The target is an RNA-binding S4 domain-containing protein from Alphaproteobacteria: MKPGKTRADVALVDRGLVESRAKAQALLMAGQVFSKEARITKAGQMIGDDQPLRCAASPIHGFPGVG

The starting binder is an antibody Fv, with a heavy and a light chain: VH: EVQLVESGGGLVQPGGSLRLSCAASGFDLSDYDIHWVRQAPGKGLEWVASIDLETGDTSYADSVKGRFTISADTSKNTAYLQMNSLRAEDTAVYYCAREDYKYIGLFYYFIEYWGQGTLVTVSS VL: DIQMTQSPSSLSASVGDRVTITCRASQSIYDALAWYQQKPGKAPKLLIYSASNLLSGVPSRFSGSRSGTDFTLTISSLQPEDFATYYCQQDYSLPFTFGQGTKVEIK

In silico complex, binder last:
Amino acid sequence: MKPGKTRADVALVDRGLVESRAKAQALLMAGQVFSKEARITKAGQMIGDDQPLRCAASPIHGFPGVG
Amino acid sequence: EVQLVESGGGLVQPGGSLRLSCAASGFDLSDYDIHWVRQAPGKGLEWVASIDLETGDTSYADSVKGRFTISADTSKNTAYLQMNSLRAEDTAVYYCAREDYKYIGLFYYFIEYWGQGTLVTVSS
Amino acid sequence: DIQMTQSPSSLSASVGDRVTITCRASQSIYDALAWYQQKPGKAPKLLIYSASNLLSGVPSRFSGSRSGTDFTLTISSLQPEDFATYYCQQDYSLPFTFGQGTKVEIK
Repeated sequence: MKPGKTRADVALVDRGLVESRAKAQALLMAGQVFSKEARITKAGQMIGDDQPLRCAASPIHGFPGVG
Repeated sequence: EVQLVESGGGLVQPGGSLRLSCAASGFDLSDYDIHWVRQAPGKGLEWVASIDLETGDTSYADSVKGRFTISADTSKNTAYLQMNSLRAEDTAVYYCAREDYKYIGLFYYFIEYWGQGTLVTVSS
Repeated sequence: DIQMTQSPSSLSASVGDRVTITCRASQSIYDALAWYQQKPGKAPKLLIYSASNLLSGVPSRFSGSRSGTDFTLTISSLQPEDFATYYCQQDYSLPFTFGQGTKVEIK
């Protein structure tokens, strides 16, 4: 199966990691988004469907301290 | 003034090779994504390849994967499309285009600036 | 790959008419859709990005809208210079894909 690529901010929303593109872009610009150990900072960076994404120390919708 | 100028098109036999150039002026190529989009005579538009010059990531349409290579030389502010093992169905006008962005509360990305195109004809 | 189904393939209209062109995406693409105008022998010209944002310098008679996976380009009062082929393009994911085009001709 051949994976596509999706813009990072949209990929975060699509995967349920954040609730909106605005929040996704804020996390990306704050340096809080990673693929494995590589930091992802450009909202428009293309992310493979099989490429892992995570938010540093945060659950879905959360930053440290959100509950 | 932002400009993109394609060159290197021409007539080539099937199985042959060409290298297209996309000379950029009015901006630093290394700050933008560059795309190649082609249009066969009388047909619609088909995305061919992209390069993210900040990360070096490249992507290709299935129809050209393994045969075409997108690259850039930032010291010359020029992107390239190396086309190998050309086929009749590769006959098209080839455009290079810059993906731009606008910040209006969010970053929005879109392809605004296009070159005038260069014709590649693959024929016996 | 995301298919963009554009309709109609062609249309004839008079100057002053309201013209509507539609694209349907084969899956959700959010608002990641652009509209281009292309005249013979010329590169495509961007009109609208992100479904509804009019590019600076494009006449206000052009507008775009979205309902789910259905996208619409509207020309509120067709002008002689609007003779062209129009394409939608999704930029949600690579490969970027275009509709097949709508040729607008004057009666």

The site spans target strands (Lys5, Thr6, Arg7, Met46), a loop (Lys42 to Gln45) and a helical surface (Val10, Val13, Asp14, Arg21, Ala22, Gln25, Met29). Antibody residues are marked heavy or light, and all others are the target's. Numbering is sequential along each chain.

The structures and outcomes here are a computer model's picture of the interface, and none comes from an experiment. Each variant is built on and compared with the reference, meaning the best design so far.

## Heavy position 59

What happens on changing heavy serine 59 to glutamate, where the serine hydrogen-bonds to Lys5?

Computed binding goes down. The glutamate forms a salt bridge with Lys5, but that lysine loses its salt bridge to heavy Asp57 and its hydrogen bond to the heavy Thr58 backbone. The salt bridge from light Asp91 to Arg7 also goes. The new acid seems to displace existing partners.

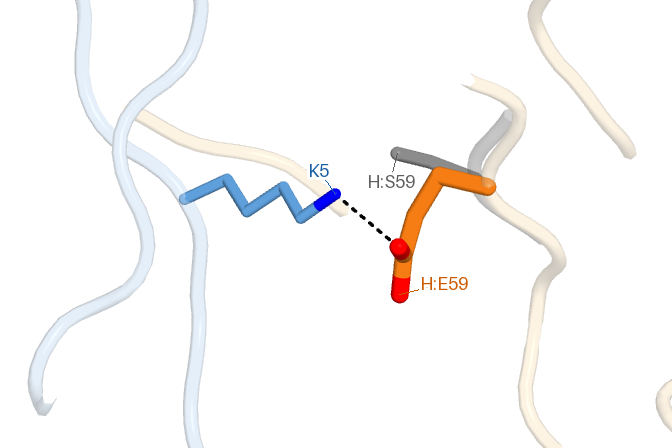
Heavy serine 59 to glutamate beside Lys5, with the old side chain gray, the new one orange and the target blue. The close-ups each come from a single predicted structure, whose polar contacts are dashed; the text follows the consensus of the predictions, so the two can differ.

## Heavy position 107

Heavy Phe107 rests against Gln25 and Met29, and its backbone hydrogen-bonds to Gln25. What does changing heavy phenylalanine 107 to isoleucine do?

The variant is a better predicted binder and becomes the reference. Isoleucine gives up Met29, keeps the Gln25 contacts and adds a backbone hydrogen bond to Arg21, while heavy Glu54 gains a salt bridge with Lys42. The smaller, branched side chain may let the loop settle more favorably.

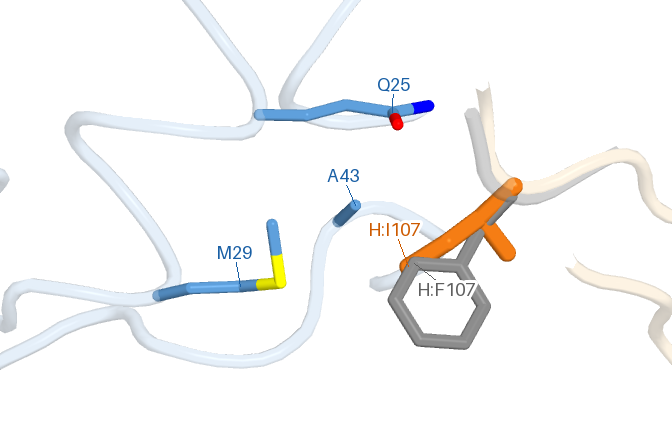
Heavy phenylalanine 107 to isoleucine, with Gln25, Met29 and Ala43.

## Light position 96

How does the same swap fare as light phenylalanine 96 to isoleucine, where the ring lies against Met46?

Computed binding goes down sharply. Isoleucine finds no lasting contact with the target, and the newly gained bonds to Lys42 and Arg21 disappear. It probably lacks the reach to fill the ring's space.

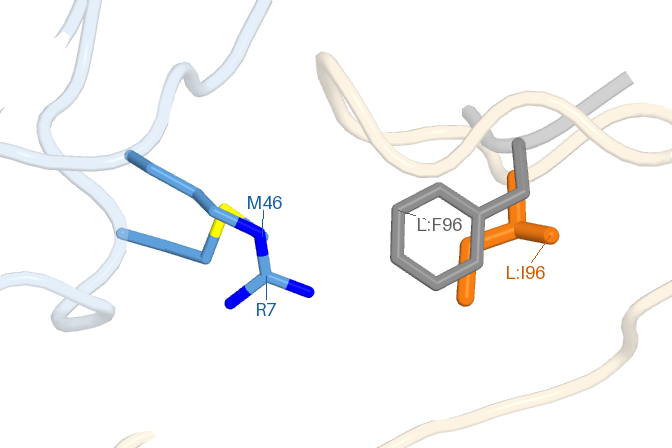
Light phenylalanine 96 to isoleucine, near Arg7 and Met46.

## Heavy 52 and light 92

Heavy Asp52 pairs with Lys42, while light Tyr92 touches Thr6, Val10 and Asp14, hydrogen-bonding to the last. What comes of changing heavy aspartate 52 to tryptophan and light tyrosine 92 to tryptophan?

The predicted effect is strongly negative, and the antibody can no longer be placed reliably on the target. Lost charge pairing and added bulk are both plausible causes, but the two changes cannot be separated.

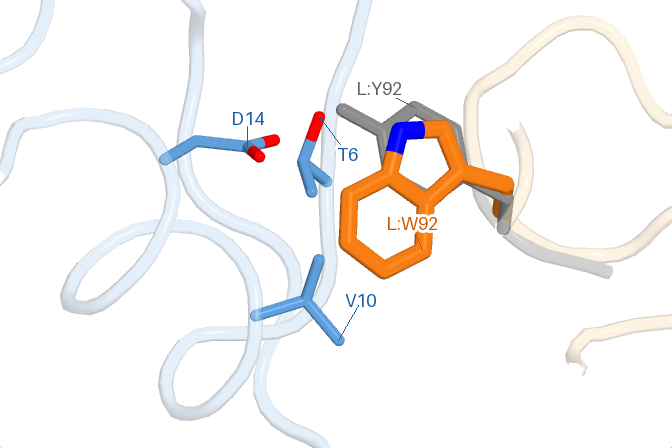
Light tyrosine 92 to tryptophan near Thr6, Val10 and Asp14, with the variant overlaid on the earlier design's pose.

## Light position 96 again

What about light phenylalanine 96 to methionine, which replaces the ring against Met46 with a flexible chain?

This is a poorer predicted binder. Like isoleucine, methionine makes no consistent contact with the target. Being hydrophobic is apparently not enough here, and the ring's broad, flat shape likely matters.

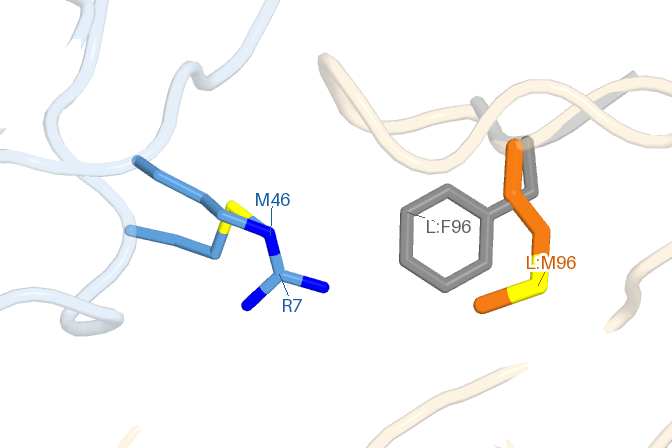
Light phenylalanine 96 to methionine, near Arg7 and Met46.

## Heavy 33 and light 94

Heavy Asp33 forms a salt bridge with Lys42. Light Leu94 lies against Lys5 and Met46 and bonds to Lys5, backbone to backbone. What follows from changing heavy aspartate 33 to leucine and light leucine 94 to serine?

The variant is expected to be a much weaker binder, and its position on the target is uncertain. One change removes a charge and the other shrinks a nonpolar surface, so either or both could be responsible.

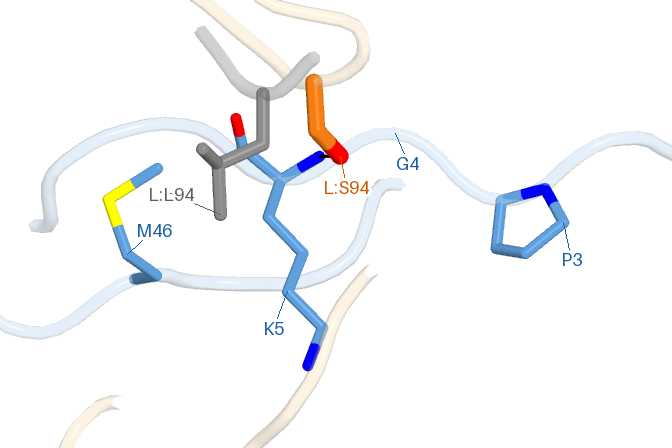
Light leucine 94 to serine, with Pro3, Gly4, Lys5 and Met46.

## Heavy 99 and light 92

Heavy Glu99 pairs with Arg7, and light Tyr92 meets Thr6, Val10 and Asp14. How does the design respond to changing heavy glutamate 99 to glycine and light tyrosine 92 to serine?

Computed binding goes down steeply, leaving no trustworthy arrangement to inspect. Glycine takes an acid away from Arg7 and may loosen the loop, while serine offers little packing surface. The blame cannot be assigned to either alone.

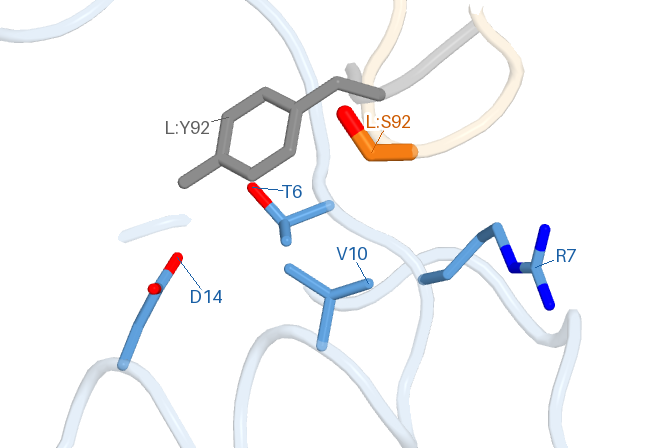
Light tyrosine 92 to serine, with Thr6, Arg7, Val10 and Asp14.

## Heavy 55 and 106

Heavy Thr55 only grazes Gln45, and heavy Leu106 sits against Arg21, Ala22 and Gln25. What is the effect of changing heavy threonine 55 to valine and heavy leucine 106 to isoleucine?

The predicted effect is positive, and both changes join the reference. Valine now packs against Gln45, while isoleucine keeps Arg21 and Ala22 but leaves Gln25. Trading threonine's hydroxyl for a methyl may suit the nonpolar stem of Gln45, though neither change is tested alone.

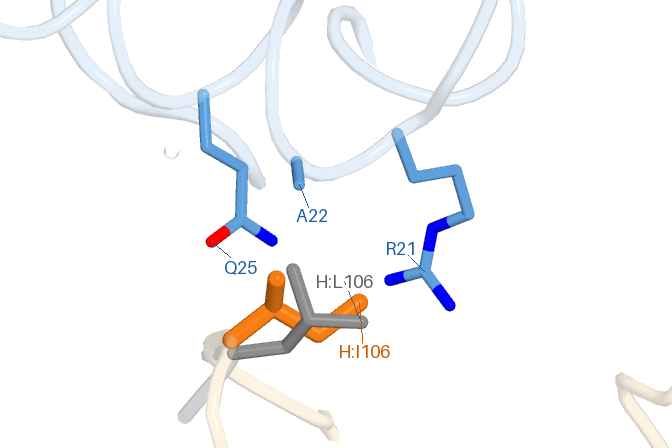
Heavy leucine 106 to isoleucine, with Arg21, Ala22 and Gln25.

## Heavy 106 and 107

Heavy Ile106 touches Arg21 and Ala22. Heavy Ile107 leans on Gln25 and bonds through its backbone to Arg21 and Gln25. What if the changes are heavy isoleucine 106 to leucine and heavy isoleucine 107 to valine?

The result is a poorer predicted binder. Leucine shifts from Arg21 to Gln25, and valine loses the backbone bond to Arg21. Light Asp31 gains a salt bridge with that arginine, which apparently does not make up for the heavy loop's looser hold.

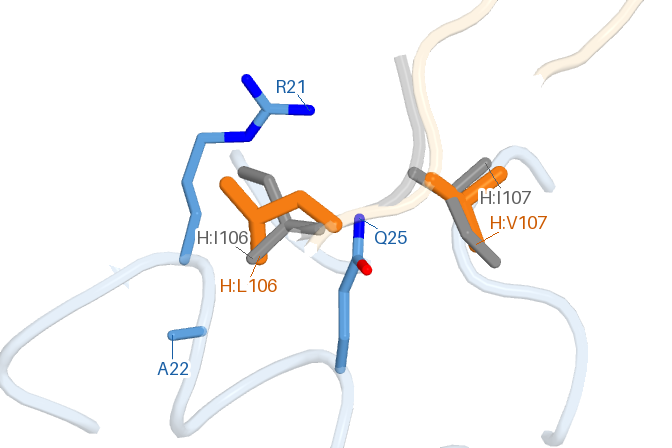
Heavy isoleucine 106 to leucine and isoleucine 107 to valine, with Arg21, Ala22 and Gln25.

## Heavy position 109

Heavy Tyr109 nestles against Arg7, Ala43 and Gly44 and hydrogen-bonds to the Gly44 backbone. What does changing heavy tyrosine 109 to methionine bring?

Computed binding goes down by a wide margin. Methionine touches the same residues but loses the bond to Gly44, and heavy Ile107 loses its bond to Arg21. This suggests the spot needs a rigid ring holding a hydroxyl in place.

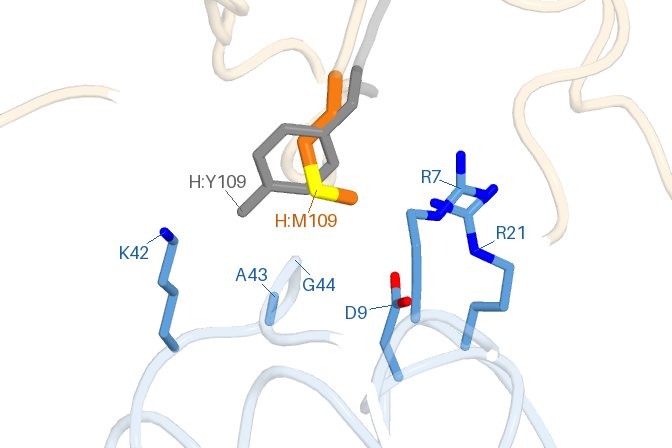
Heavy tyrosine 109 to methionine, among residues including Arg7, Ala43 and Gly44.

## Light position 94

How does light leucine 94 to tyrosine play out, given that leucine contacts Lys5 and Met46 and shares a backbone bond with Lys5?

Computed binding is about the same, so the reference stays. Tyrosine keeps those contacts, light Asp31 pairs with Arg21, and light Ser93 meets Thr6, but light Phe96 comes away from Met46. The gains and losses may cancel, with the new ring perhaps covering Met46 in its neighbor's place.

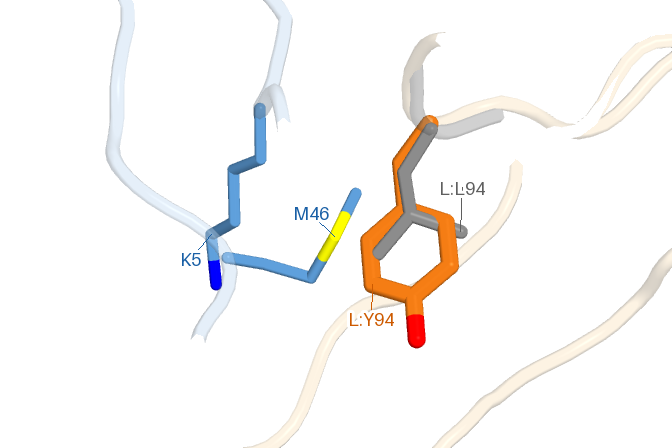
Light leucine 94 to tyrosine, with Lys5 and Met46.

## Heavy position 58

Heavy Thr58 hydrogen-bonds to Lys5 through its backbone. What results from changing heavy threonine 58 to glutamine?

The predicted effect is roughly neutral, and the change is not kept. Glutamine makes the same bond, probably because a main-chain contact asks little of the side chain.

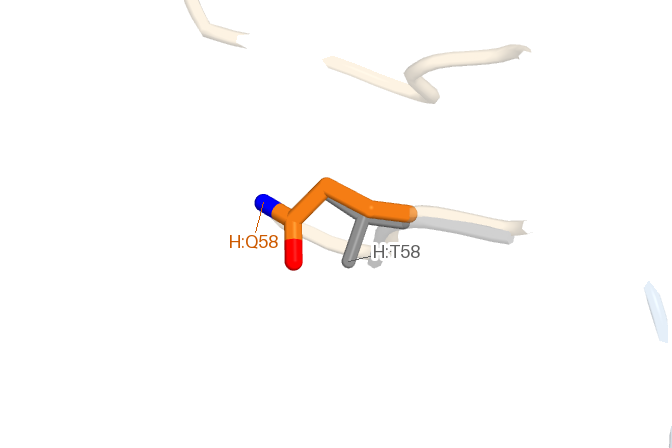
Heavy threonine 58 to glutamine, with no target residue near enough to draw.

## Another pair at heavy 106 and 107

These two isoleucines together cover Arg21, Ala22 and Gln25. What happens with heavy isoleucine 106 to tyrosine and heavy isoleucine 107 to serine?

The variant is expected to be a weaker binder. Tyrosine touches all of that patch and hydrogen-bonds to Arg21, and contacts with Met29, Lys42 and Val13 appear elsewhere. Serine, however, keeps only the backbone bond to Gln25. Its losses may outweigh the gains, or the tyrosine may fit less well than its contacts suggest.

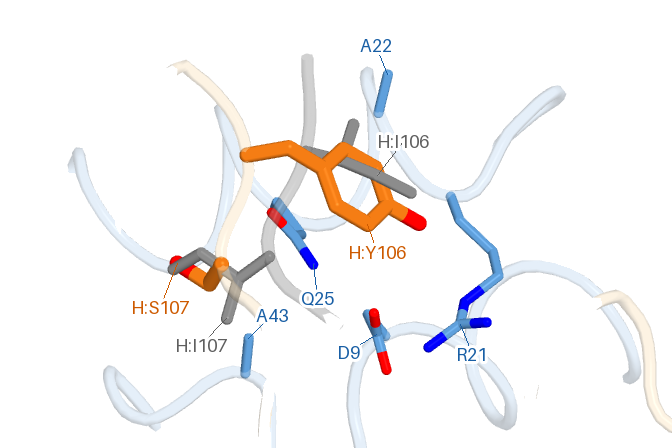
Heavy isoleucine 106 to tyrosine and isoleucine 107 to serine, near residues including Arg21, Ala22 and Gln25.

## Heavy 107 and light 93

Heavy Ile107 rests on Gln25, and light Ser93 just brushes Lys5 and Thr6. Where does changing heavy isoleucine 107 to leucine and light serine 93 to aspartate lead?

Computed binding goes down. Leucine keeps the backbone bonds to Arg21 and Gln25 but no longer packs against Gln25. Aspartate hydrogen-bonds to Thr6 yet sits near the target's Asp49. Lost packing, charge repulsion or both could explain the drop.

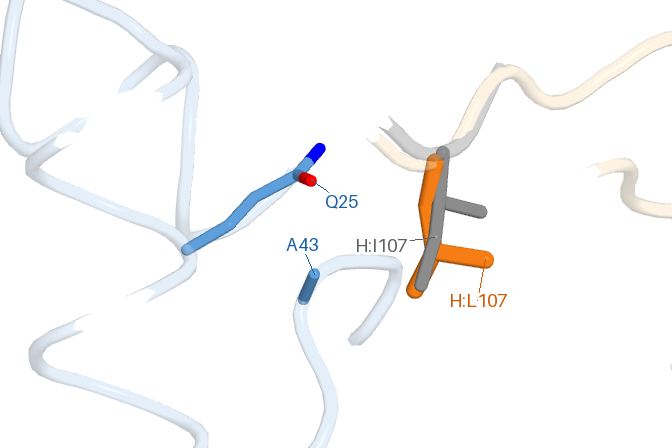
Heavy isoleucine 107 to leucine, with Gln25 and Ala43.

## Heavy 106 and 109

Heavy Ile106 contacts Arg21 and Ala22, while heavy Tyr109 engages Arg7, Ala43 and Gly44. What about heavy isoleucine 106 to leucine with heavy tyrosine 109 to histidine?

The predicted effect is negative. Leucine adds Gln25, but histidine loses Ala43 and the hydrogen bond to Gly44, and heavy Ile107 loses its bond to Arg21. The shorter ring is a likely cause, in line with the methionine result at heavy 109, although leucine may contribute.

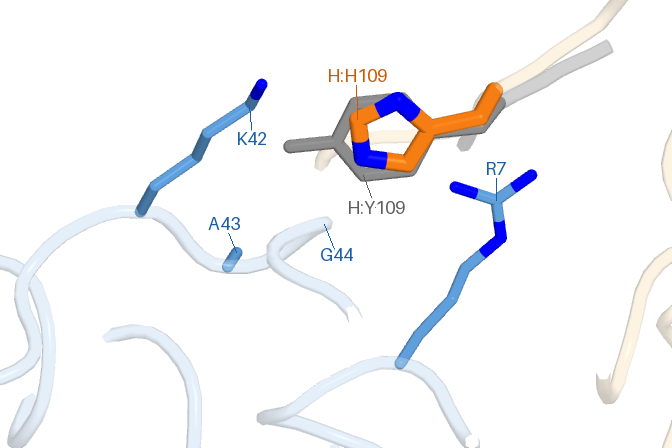
Heavy tyrosine 109 to histidine, with Arg7, Lys42, Ala43 and Gly44.

## Light position 92

In the reference, light Tyr92 lies against Thr6 and Val10 and hydrogen-bonds to Asp14. What does changing light tyrosine 92 to glutamine do?

Computed binding goes up, making this the new reference. Glutamine keeps Val10, gives up Thr6 and Asp14, and bonds to Arg7 backbone to backbone. Light Ser93 gains a hydrogen bond to Thr6 and light Asp31 a salt bridge with Arg21, although heavy Ile107 loses its Arg21 bond and Gln25 packing. A slimmer but still long side chain may let the light loop align with the target strand.

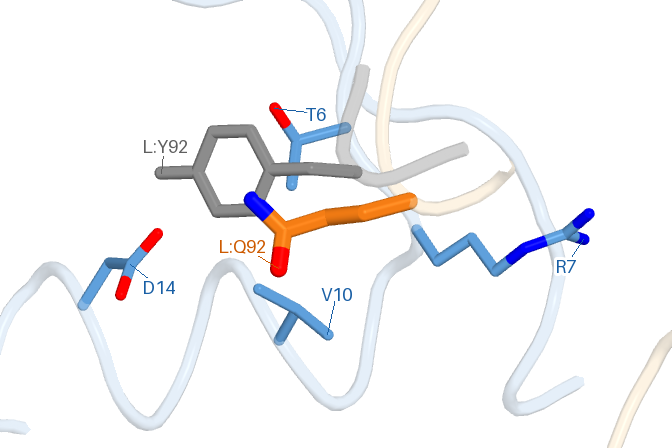
Light tyrosine 92 to glutamine, with Thr6, Arg7, Val10 and Asp14.

## Heavy 103 and light 32

Neither heavy Tyr103 nor light Ala32 touches the target consistently. What comes of changing heavy tyrosine 103 to phenylalanine and light alanine 32 to leucine?

The variant is expected to be a stronger binder, and both changes are kept. Phenylalanine still makes no regular contact, but leucine reaches Arg21, and light Tyr30 now packs there too. Better packing around the arginine is the likely reason, though the leucine is never tested alone.

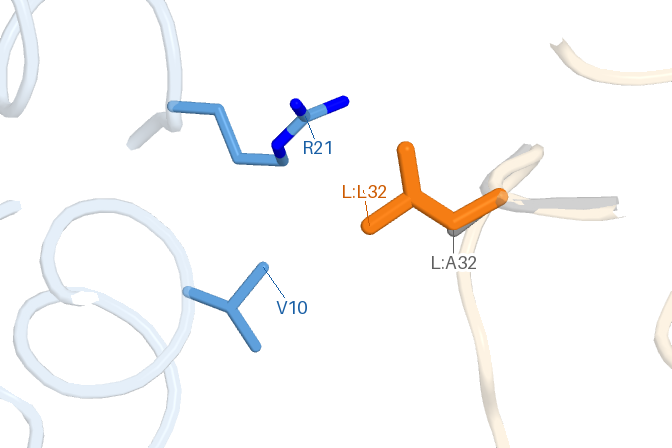
Light alanine 32 to leucine, with Val10 and Arg21.

## The resulting design

This last variant is the best overall, and a far better predicted binder than the start. It carries heavy Val55, Phe103, Ile106 and Ile107 with light Leu32 and Gln92, and its interface is modelled with confidence.

Its sequence is: VH: EVQLVESGGGLVQPGGSLRLSCAASGFDLSDYDIHWVRQAPGKGLEWVASIDLEVGDTSYADSVKGRFTISADTSKNTAYLQMNSLRAEDTAVYYCAREDYKFIGIIYYFIEYWGQGTLVTVSS VL: DIQMTQSPSSLSASVGDRVTITCRASQSIYDLLAWYQQKPGKAPKLLIYSASNLLSGVPSRFSGSRSGTDFTLTISSLQPEDFATYYCQQDQSLPFTFGQGTKVEIK

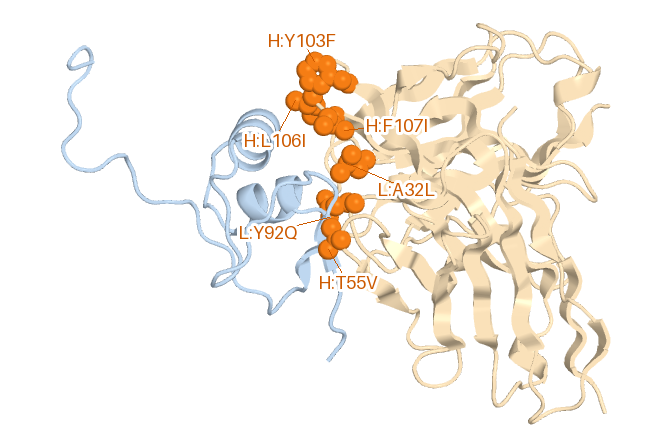
The whole final complex, with the target pale blue, the antibody pale orange and side chains that differ from the start as orange spheres.

## What this target wants

The predictions favor acids facing the target's positive charges: heavy Asp33 and Asp52 at Lys42, heavy Asp57 at Lys5, heavy Glu99 at Arg7 and light Asp31 at Arg21. They also favor two rings, heavy Tyr109 with its hydroxyl on the Gly44 backbone and light Phe96 against Met46.

Around Arg21, Ala22 and Gln25, branched nonpolar side chains do best. The evidence is most direct for heavy Ile107, since heavy Ile106 and light Leu32 arrive in paired changes, as does heavy Val55 beside Gln45. Along the strand from Lys5 to Arg7, the predictions favor backbone pairing, with glutamine at light 92 and either leucine or tyrosine at light 94.

They argue against replacing either ring or crowding Lys5 with another acid at heavy 59. Paired changes also suggest, less firmly, that a binder should avoid removing the acids at heavy 33, 52 and 99, swapping out heavy Ile107, or placing a negative charge at light 93, near the target's Asp49.